# Fitting a minibinder to a cupin domain

We start with a helical minibinder of 65 residues, resting against a Cupin type-2 domain-containing protein.

The target: MKKYFIQNNPFVVPTTDGKLIEEHHGLATTKNKELSIAHMIAPPGWSEPFQTPEFDEYTYIIKGKKQFIIENEKIILEAGQSIKIEKNTRVQYSNPFDEACEYIAICTPSFSMDLVHREEK

The starting binder: GLSPKEIAKKFLEKPGEDAQIALFEILRENNLNTAEALADYLLKEVGLSKKDVKKIIDEISKYFH

In silico complex, binder last:
């Protein structure tokens, strides 16, 4: 029995906004519910509506910058920085900058669409 | 189990954990890693309406953030 698993075929999400989303561990790949890991590249100008996820999320920035708005505070992370956002926190994610943002997102429990609670706008 | 059409319909009703897992299995098994490939599959092989196909693609595009 192997003590490890190497992910060589992550799930590539078919996106419409030019964002690269690759799940390495989670519900679409390893089927585990405890934790998901995704590698993403968000193009310049990318943004999402506010959301209040039911999971904790850790983000590590590999390249570029990523903006977070939490409780009316604007937070900008740069390459080499990371953030933990506690579950049930209303947050908006964006890349309003001129360059792509590459990052890893780790969710616990694993990312699922029914846990995200995105607002309409 | 459920057919691809039944899975897609459940995902449209509630894109929750179970429907999401089943649909993503179909995507991986059929190598549907672009919106165009997925749209063609859902239209031609599964036989969904254009309206339903667009809704599914829009929801899947929001997987992760």
């Amino acid at each position: 029995m192997k003590k490890y698993f190497i992910q060589n075929n992550p799930f590539v999400v078919p996106t419409t906004d030019g964002k690269l989303i690759e799940e390495h561990h989670g519900l679409a790949t390893t089927k585990n519910k405890e934790l998901s890991i995704a590698h993403m590249i968000a193009p310049p100008g990318w943004s999402e509506p506010f959301q209040t996820p039911e999971f904790d999320e850790y983000t590590y920035i590999i390249k570029g910058k990523k903006q977070f708005i939490i409780e009316n505070e604007k937070i900008i992370l740069e390459a080499g920085q990371s953030i933990k956002i506690e579950k049930n926190t209303r947050v908006q994610y964006s890349n309003p900058f001129d360059e792509a943002c590459e990052y890893i997102a780790i969710c616990t429990p694993s990312f699922s669409m029914d846990l995200v609670h995105r607002e309409e706008k | 189990g459920l057919s691809p059409k039944e899975i897609a319909k459940k995902f449209l009703e509630k894109p929750g954990e179970d429907a999401q897992i089943a649909l993503f299995e179909i995507l991986r098994e059929n190598n549907l890693n672009t919106a165009e490939a997925l749209a063609d599959y859902l239209l031609k092989e599964v036989g969904l309406s254009k309206k339903d196909v667009k809704k599914i693609i829009d929801e899947i595009s929001k997987y992760f953030h």

Nobody has measured binding here; every structure and outcome is a computed prediction.

The binder's second helix lies across target Phe11, Leu27 and Met113. Its fourth helix passes target Pro14 and Thr16, then leads into a tail, Tyr63, Phe64 and His65, that reaches the target's strands. Each step alters the best design so far, which we call the reference.

## The tail and the helices behind it

We begin with F64H, which likely beats the reference on binding by a wide margin. Histidine keeps the phenylalanine's contacts with target Ile21, Ala38, Met40 and Phe111 and adds a hydrogen bond to Glu23, though contact with Ser36 and a backbone bond to Arg118 disappear. The site seems to prefer a ring that offers its acid a polar partner. This becomes the reference.

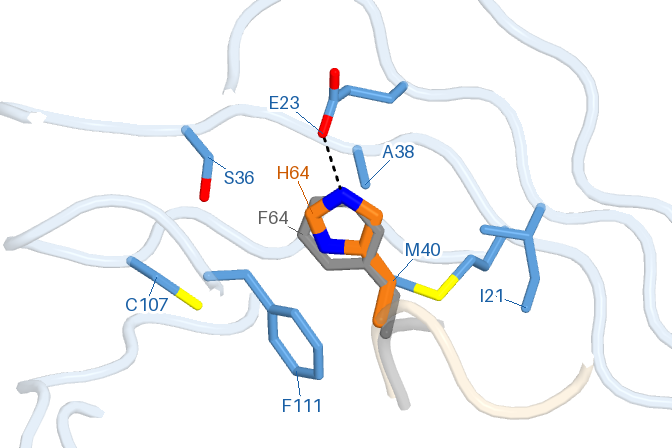
F64H near target Ile21, Glu23, Met40 and Phe111, with the old side chain gray, the new one orange and target residues blue. These views use one predicted model apiece and draw its polar contacts as dashes; the text follows the consensus of the predictions, so the two can differ.

Next comes K62D, and predicted binding goes down. At the end of helix 4, lysine rests against target Arg118. Aspartate keeps the backbone hydrogen bond to that residue but loses the packing and sits near target Asp17, where like charges probably repel. Lys62 stays.

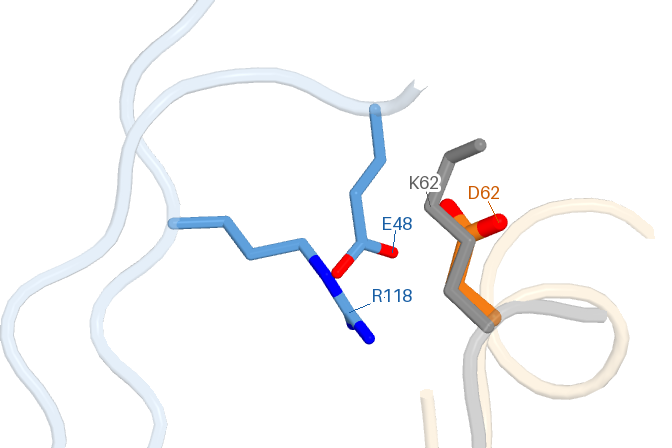
K62D beside target Glu48 and Arg118.

Adding K9E+L27I+I60V should make binding tighter. Binder position 9 has no steady target contact either way. Ile27, on helix 2, keeps target Phe11 but lets go of Pro14, while Val60, on helix 4, touches that proline as isoleucine does. These contacts single out no cause, and all three substitutions enter the reference.

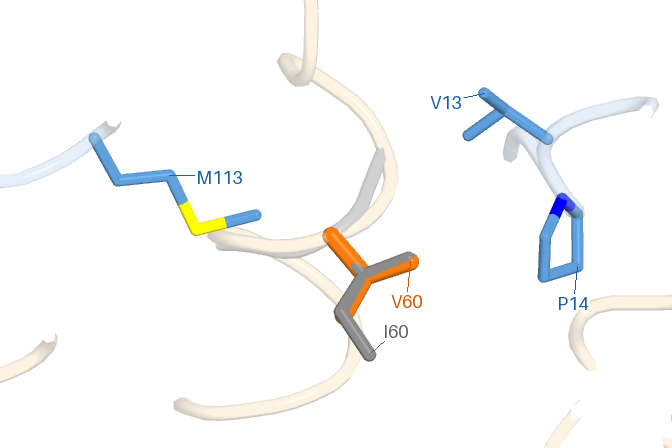
I60V with target Val13, Pro14 and Met113.

## Around target Glu23 and Met113

Binding-wise, the F11V+F24M+Y63N variant is predicted to be badly impaired. All three binder positions lose target Met113. Asn63 also lacks the tyrosine's hydrogen bonds to target Glu23 and the backbone of Leu27 and Ala28. Removing these aromatic rings plausibly hollows out the interface, though we cannot apportion the blame. None is kept.

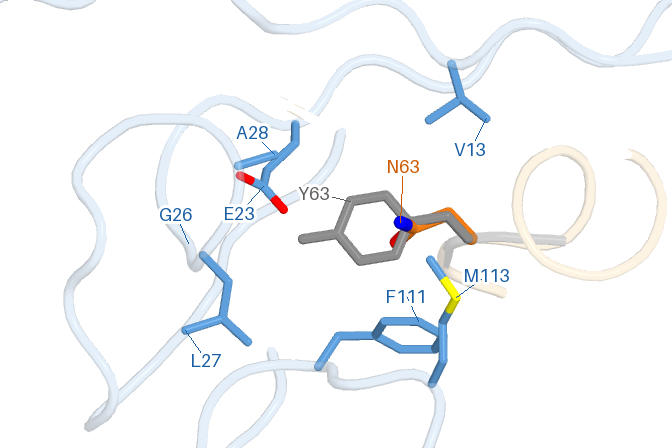
Y63N among target Val13, Glu23, Ala28, Phe111 and Met113.

Relative to the reference, Y63R seems, in the model, to strongly disfavor complex formation. Arginine forms a salt bridge with target Glu23 and still touches Val13, Phe111 and Met113, but the hydrogen bonds to the target backbone vanish. Complementary charge apparently cannot replace a rigid ring with a well-placed hydroxyl, so Tyr63 stays.

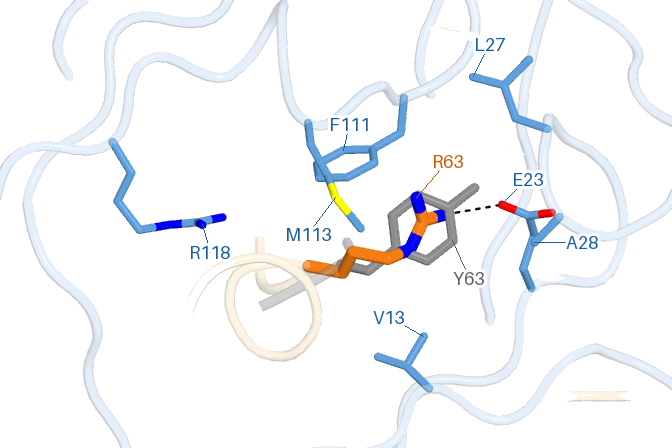
Y63R with target Glu23, Leu27, Ala28 and Phe111.

The computed binding verdict on Q20T is much worse. From helix 2, glutamine hydrogen-bonds to target Ser112 and the backbone of Met113. Threonine, probably too short to reach, makes no steady contact, and binder Phe11 and Pro15 lose target Met113 as well. We keep Gln20.

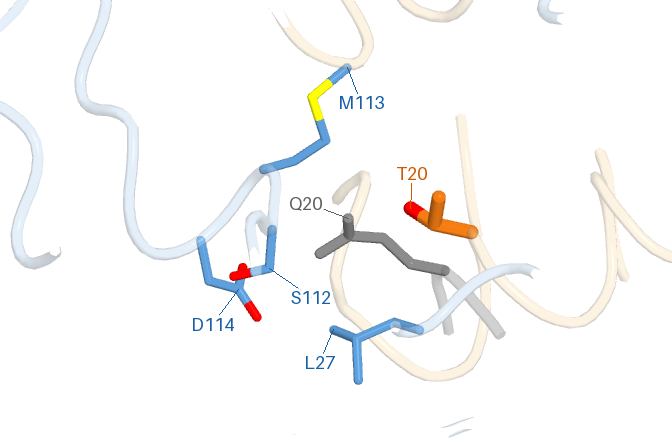
Q20T facing target Leu27, Ser112, Met113 and Asp114.

## Helix 2 and the loop before it

Against the reference, G16A likely ties on binding. Glycine and alanine both merely graze target Asp114 from this loop, so the added methyl group seems to have little to do. The reference stands.

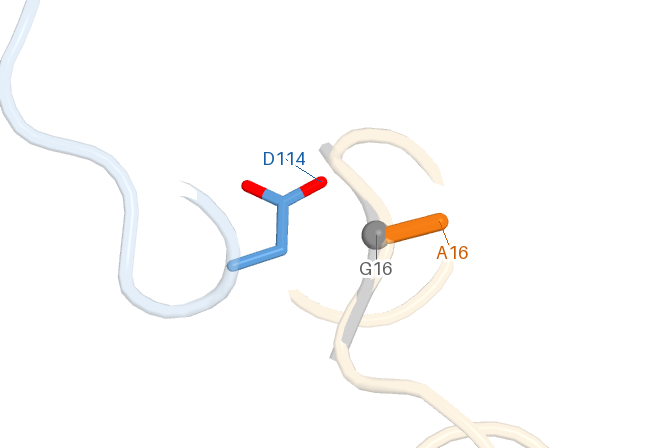
G16A next to target Asp114.

Now take I27L, where predicted binding falls. Restoring leucine regains target Pro14, while binder Phe24 loses target Leu27 and binder Pro15 loses target Asp114. Isoleucine may seat the helix better despite touching less itself. This reversal suggests that Ile27 contributes to the earlier combined gain, and it stays.

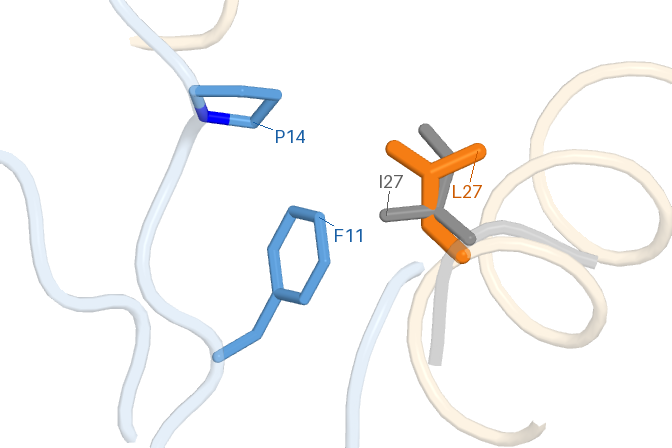
I27L against target Phe11 and Pro14.

## The C-terminus and the flanking contacts

Putting H65N into the binder should tighten binding. The terminal residue keeps its backbone hydrogen bonds to target Lys19, Lys66 and Tyr103 and its side-chain bonds to Gln51 and Glu57. Asparagine gives up target Phe55 and Phe111 but bonds to Arg118, as the backbone of binder His64 now does too. A compact polar group seems to suit this network, and we have a new reference.

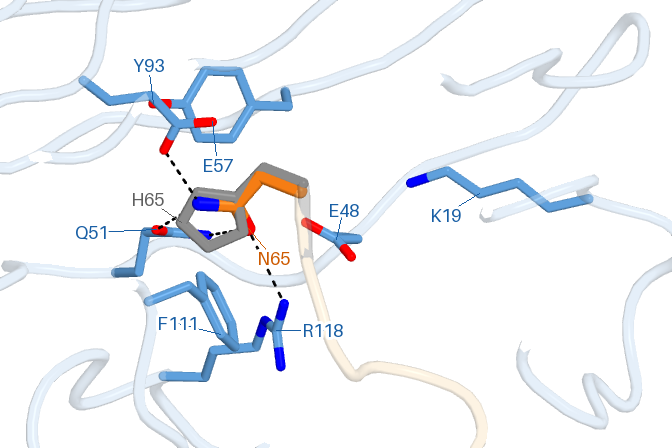
H65N among target Lys19, Gln51, Glu57, Tyr93 and Arg118.

In binding terms, the E59D variant is predicted to be unchanged. Either acid on helix 4 only brushes target Met113, so its length probably matters little. Glu59 remains.

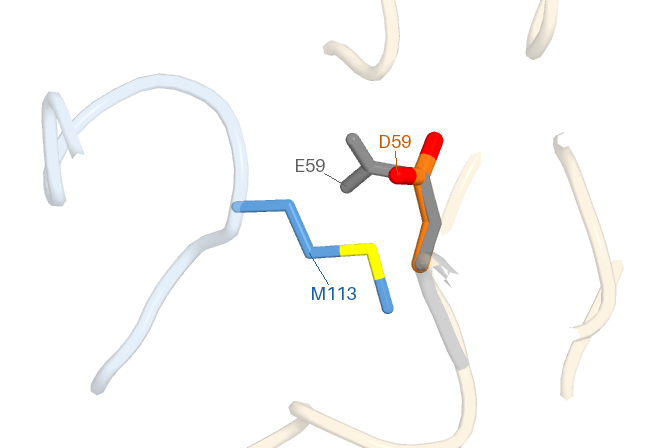
E59D near target Met113.

Compared with the reference, P15Y+Q20L+V60F is expected to strongly disfavor the complex. Tyr15 loses the proline's contact with target Met113, and Leu20 still touches that methionine but cannot make the glutamine's hydrogen bonds. Phe60 spreads onto target Phe11 and Val13. The lost bonds echo Q20T, but this step cannot isolate their effect. All three substitutions are dropped.

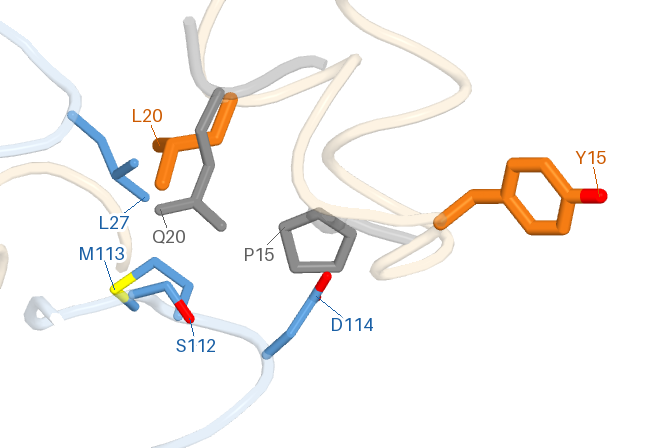
Q20L and P15Y with target Leu27, Ser112, Met113 and Asp114.

For N65W, the modelled verdict is far weaker binding. Tryptophan abandons the asparagine's hydrogen bonds, except the backbone link to target Lys19. It moves over to target Ile21, Glu23, Ala38 and Met40, the surface that binder His64 uses in the reference. It is probably too bulky for the polar site, and Asn65 stays.

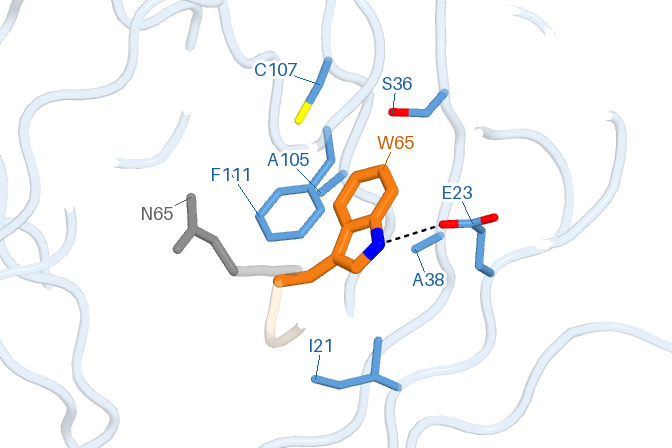
N65W with target Ile21, Glu23, Ala38, Cys107 and Phe111.

## The tail against the strands

Against the reference, Y63E likely loses heavily on binding. Glutamate still reaches target Val13, Phe111 and Met113, but it forfeits the tyrosine's hydrogen bonds and puts a negative charge beside target Glu23. Since arginine also fares poorly here, repulsion is probably only part of the cost. We retain tyrosine.

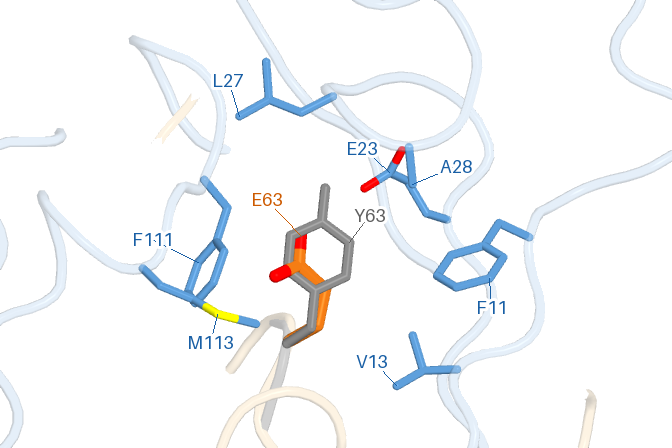
Y63E among target Phe11, Val13, Glu23 and Met113.

With K62M+Y63R+H64M, computed binding drops sharply. Met62 adds contact with target Pro49 and Arg118. Arg63 again trades the tyrosine's hydrogen bonds for a salt bridge, and Met64 preserves the histidine's packing without its bond to target Glu23. Y63R is very costly alone in an earlier design, so the methionines' share is unclear. Nothing carries forward.

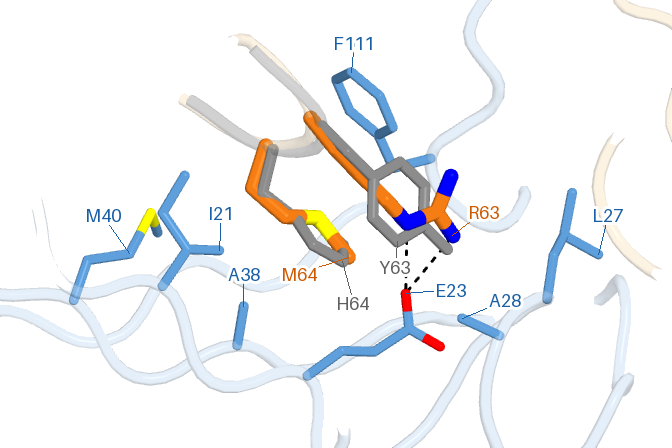
H64M and Y63R around target Ile21, Glu23, Met40 and Phe111.

Introducing N65S should make binding no different. Serine loses target Glu57 but keeps the terminal backbone bonds and the side-chain bonds to target Gln51 and Arg118, which appear sufficient. The reference keeps asparagine.

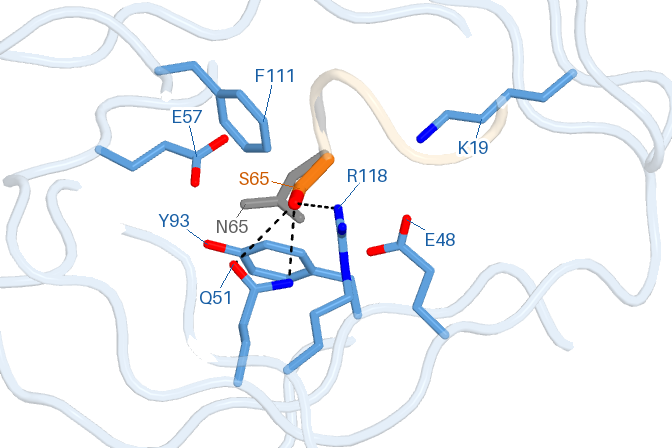
N65S near target Gln51, Glu57, Tyr93 and Arg118.

## From the rim back to the strands

As for binding, the E59Y variant is modelled as about the same. Tyrosine settles against target Met113, which glutamate hardly reaches, while binder Ser61 loses its hydrogen bonds to target Thr16. Gain and loss may cancel, and Glu59 stays.

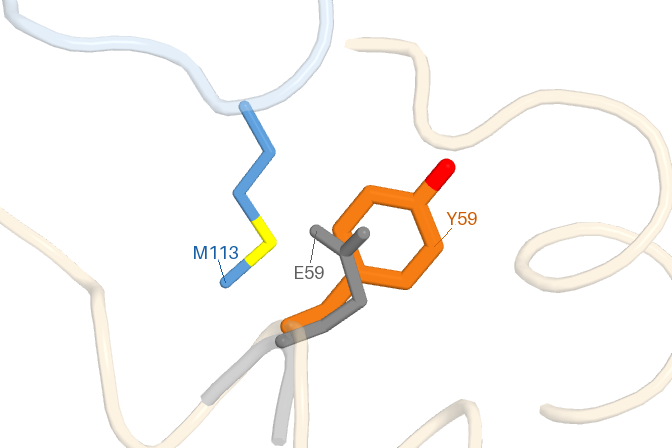
E59Y beside target Met113.

Relative to the reference, N33Q seems to leave predicted complex formation unaffected. Both amides only skim target Pro14 from a binder loop, so the extra length apparently buys nothing. We keep Asn33.

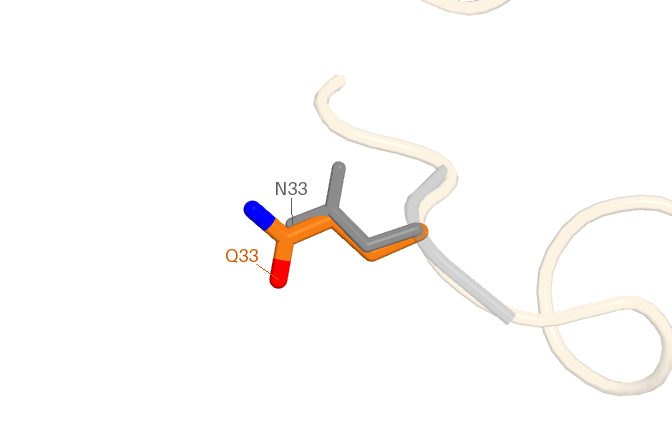
N33Q, with no target residue close enough to draw.

The binding verdict on H64G is a predicted decline. Glycine retains the backbone bond to target Arg118 but loses all the histidine's packing and its bond to Glu23. Binder Tyr63 also loses contact with target Phe11 and a bond to Ala28, suggesting that histidine helps position its neighbor. His64 stays.

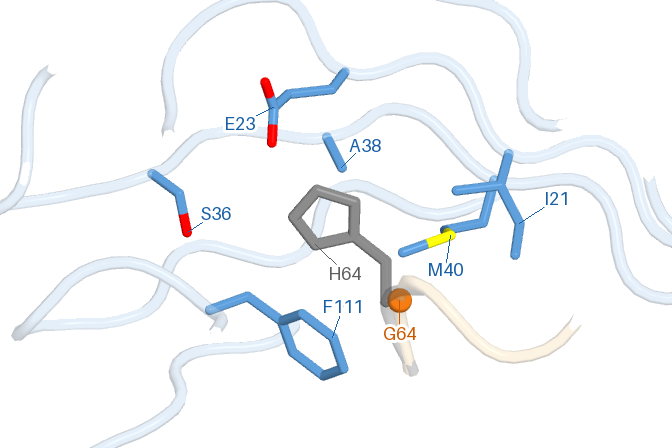
H64G with target Ile21, Glu23, Ala38, Met40 and Phe111.

## The whole interface

The best design comes from the H65N step. It carries K9E+L27I+I60V+F64H+H65N and is predicted to bind far better than the start, with a confidently modelled interface.

Its sequence: GLSPKEIAEKFLEKPGEDAQIALFEIIRENNLNTAEALADYLLKEVGLSKKDVKKIIDEVSKYHN

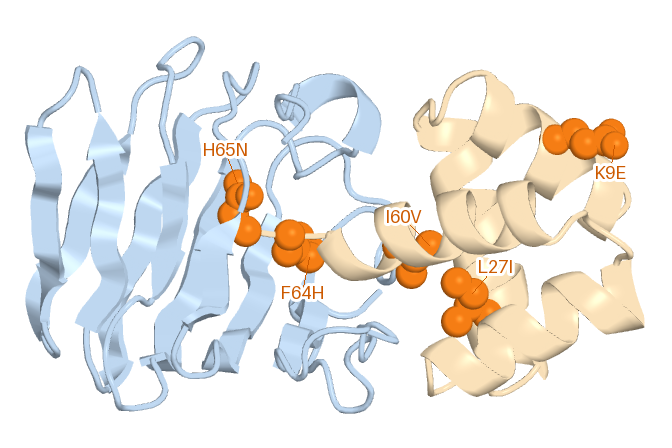
The final complex, with the target pale blue, the binder pale orange and side chains that differ from the start as orange spheres.

So what does this target want? The predictions favor side chains that combine close packing with well-placed hydrogen bonds. In the binder's tail, that means tyrosine at 63 and histidine at 64, both bonding to target Glu23, followed by a small polar residue at 65, asparagine or serine. On helix 2, they favor glutamine at 20, reaching target Ser112 and Met113, and isoleucine over leucine at 27. Binder Phe11, Pro15, Phe24 and Val60 supply the surrounding nonpolar contacts, though none is tested alone.

Binder positions 16, 33 and 59 tolerate the substitutions tried. The predictions argue against an acid at 62, a bulky tryptophan at 65, removing the side chain at 64, and giving up the hydrogen bonds of Gln20 or Tyr63, even when a salt bridge is on offer.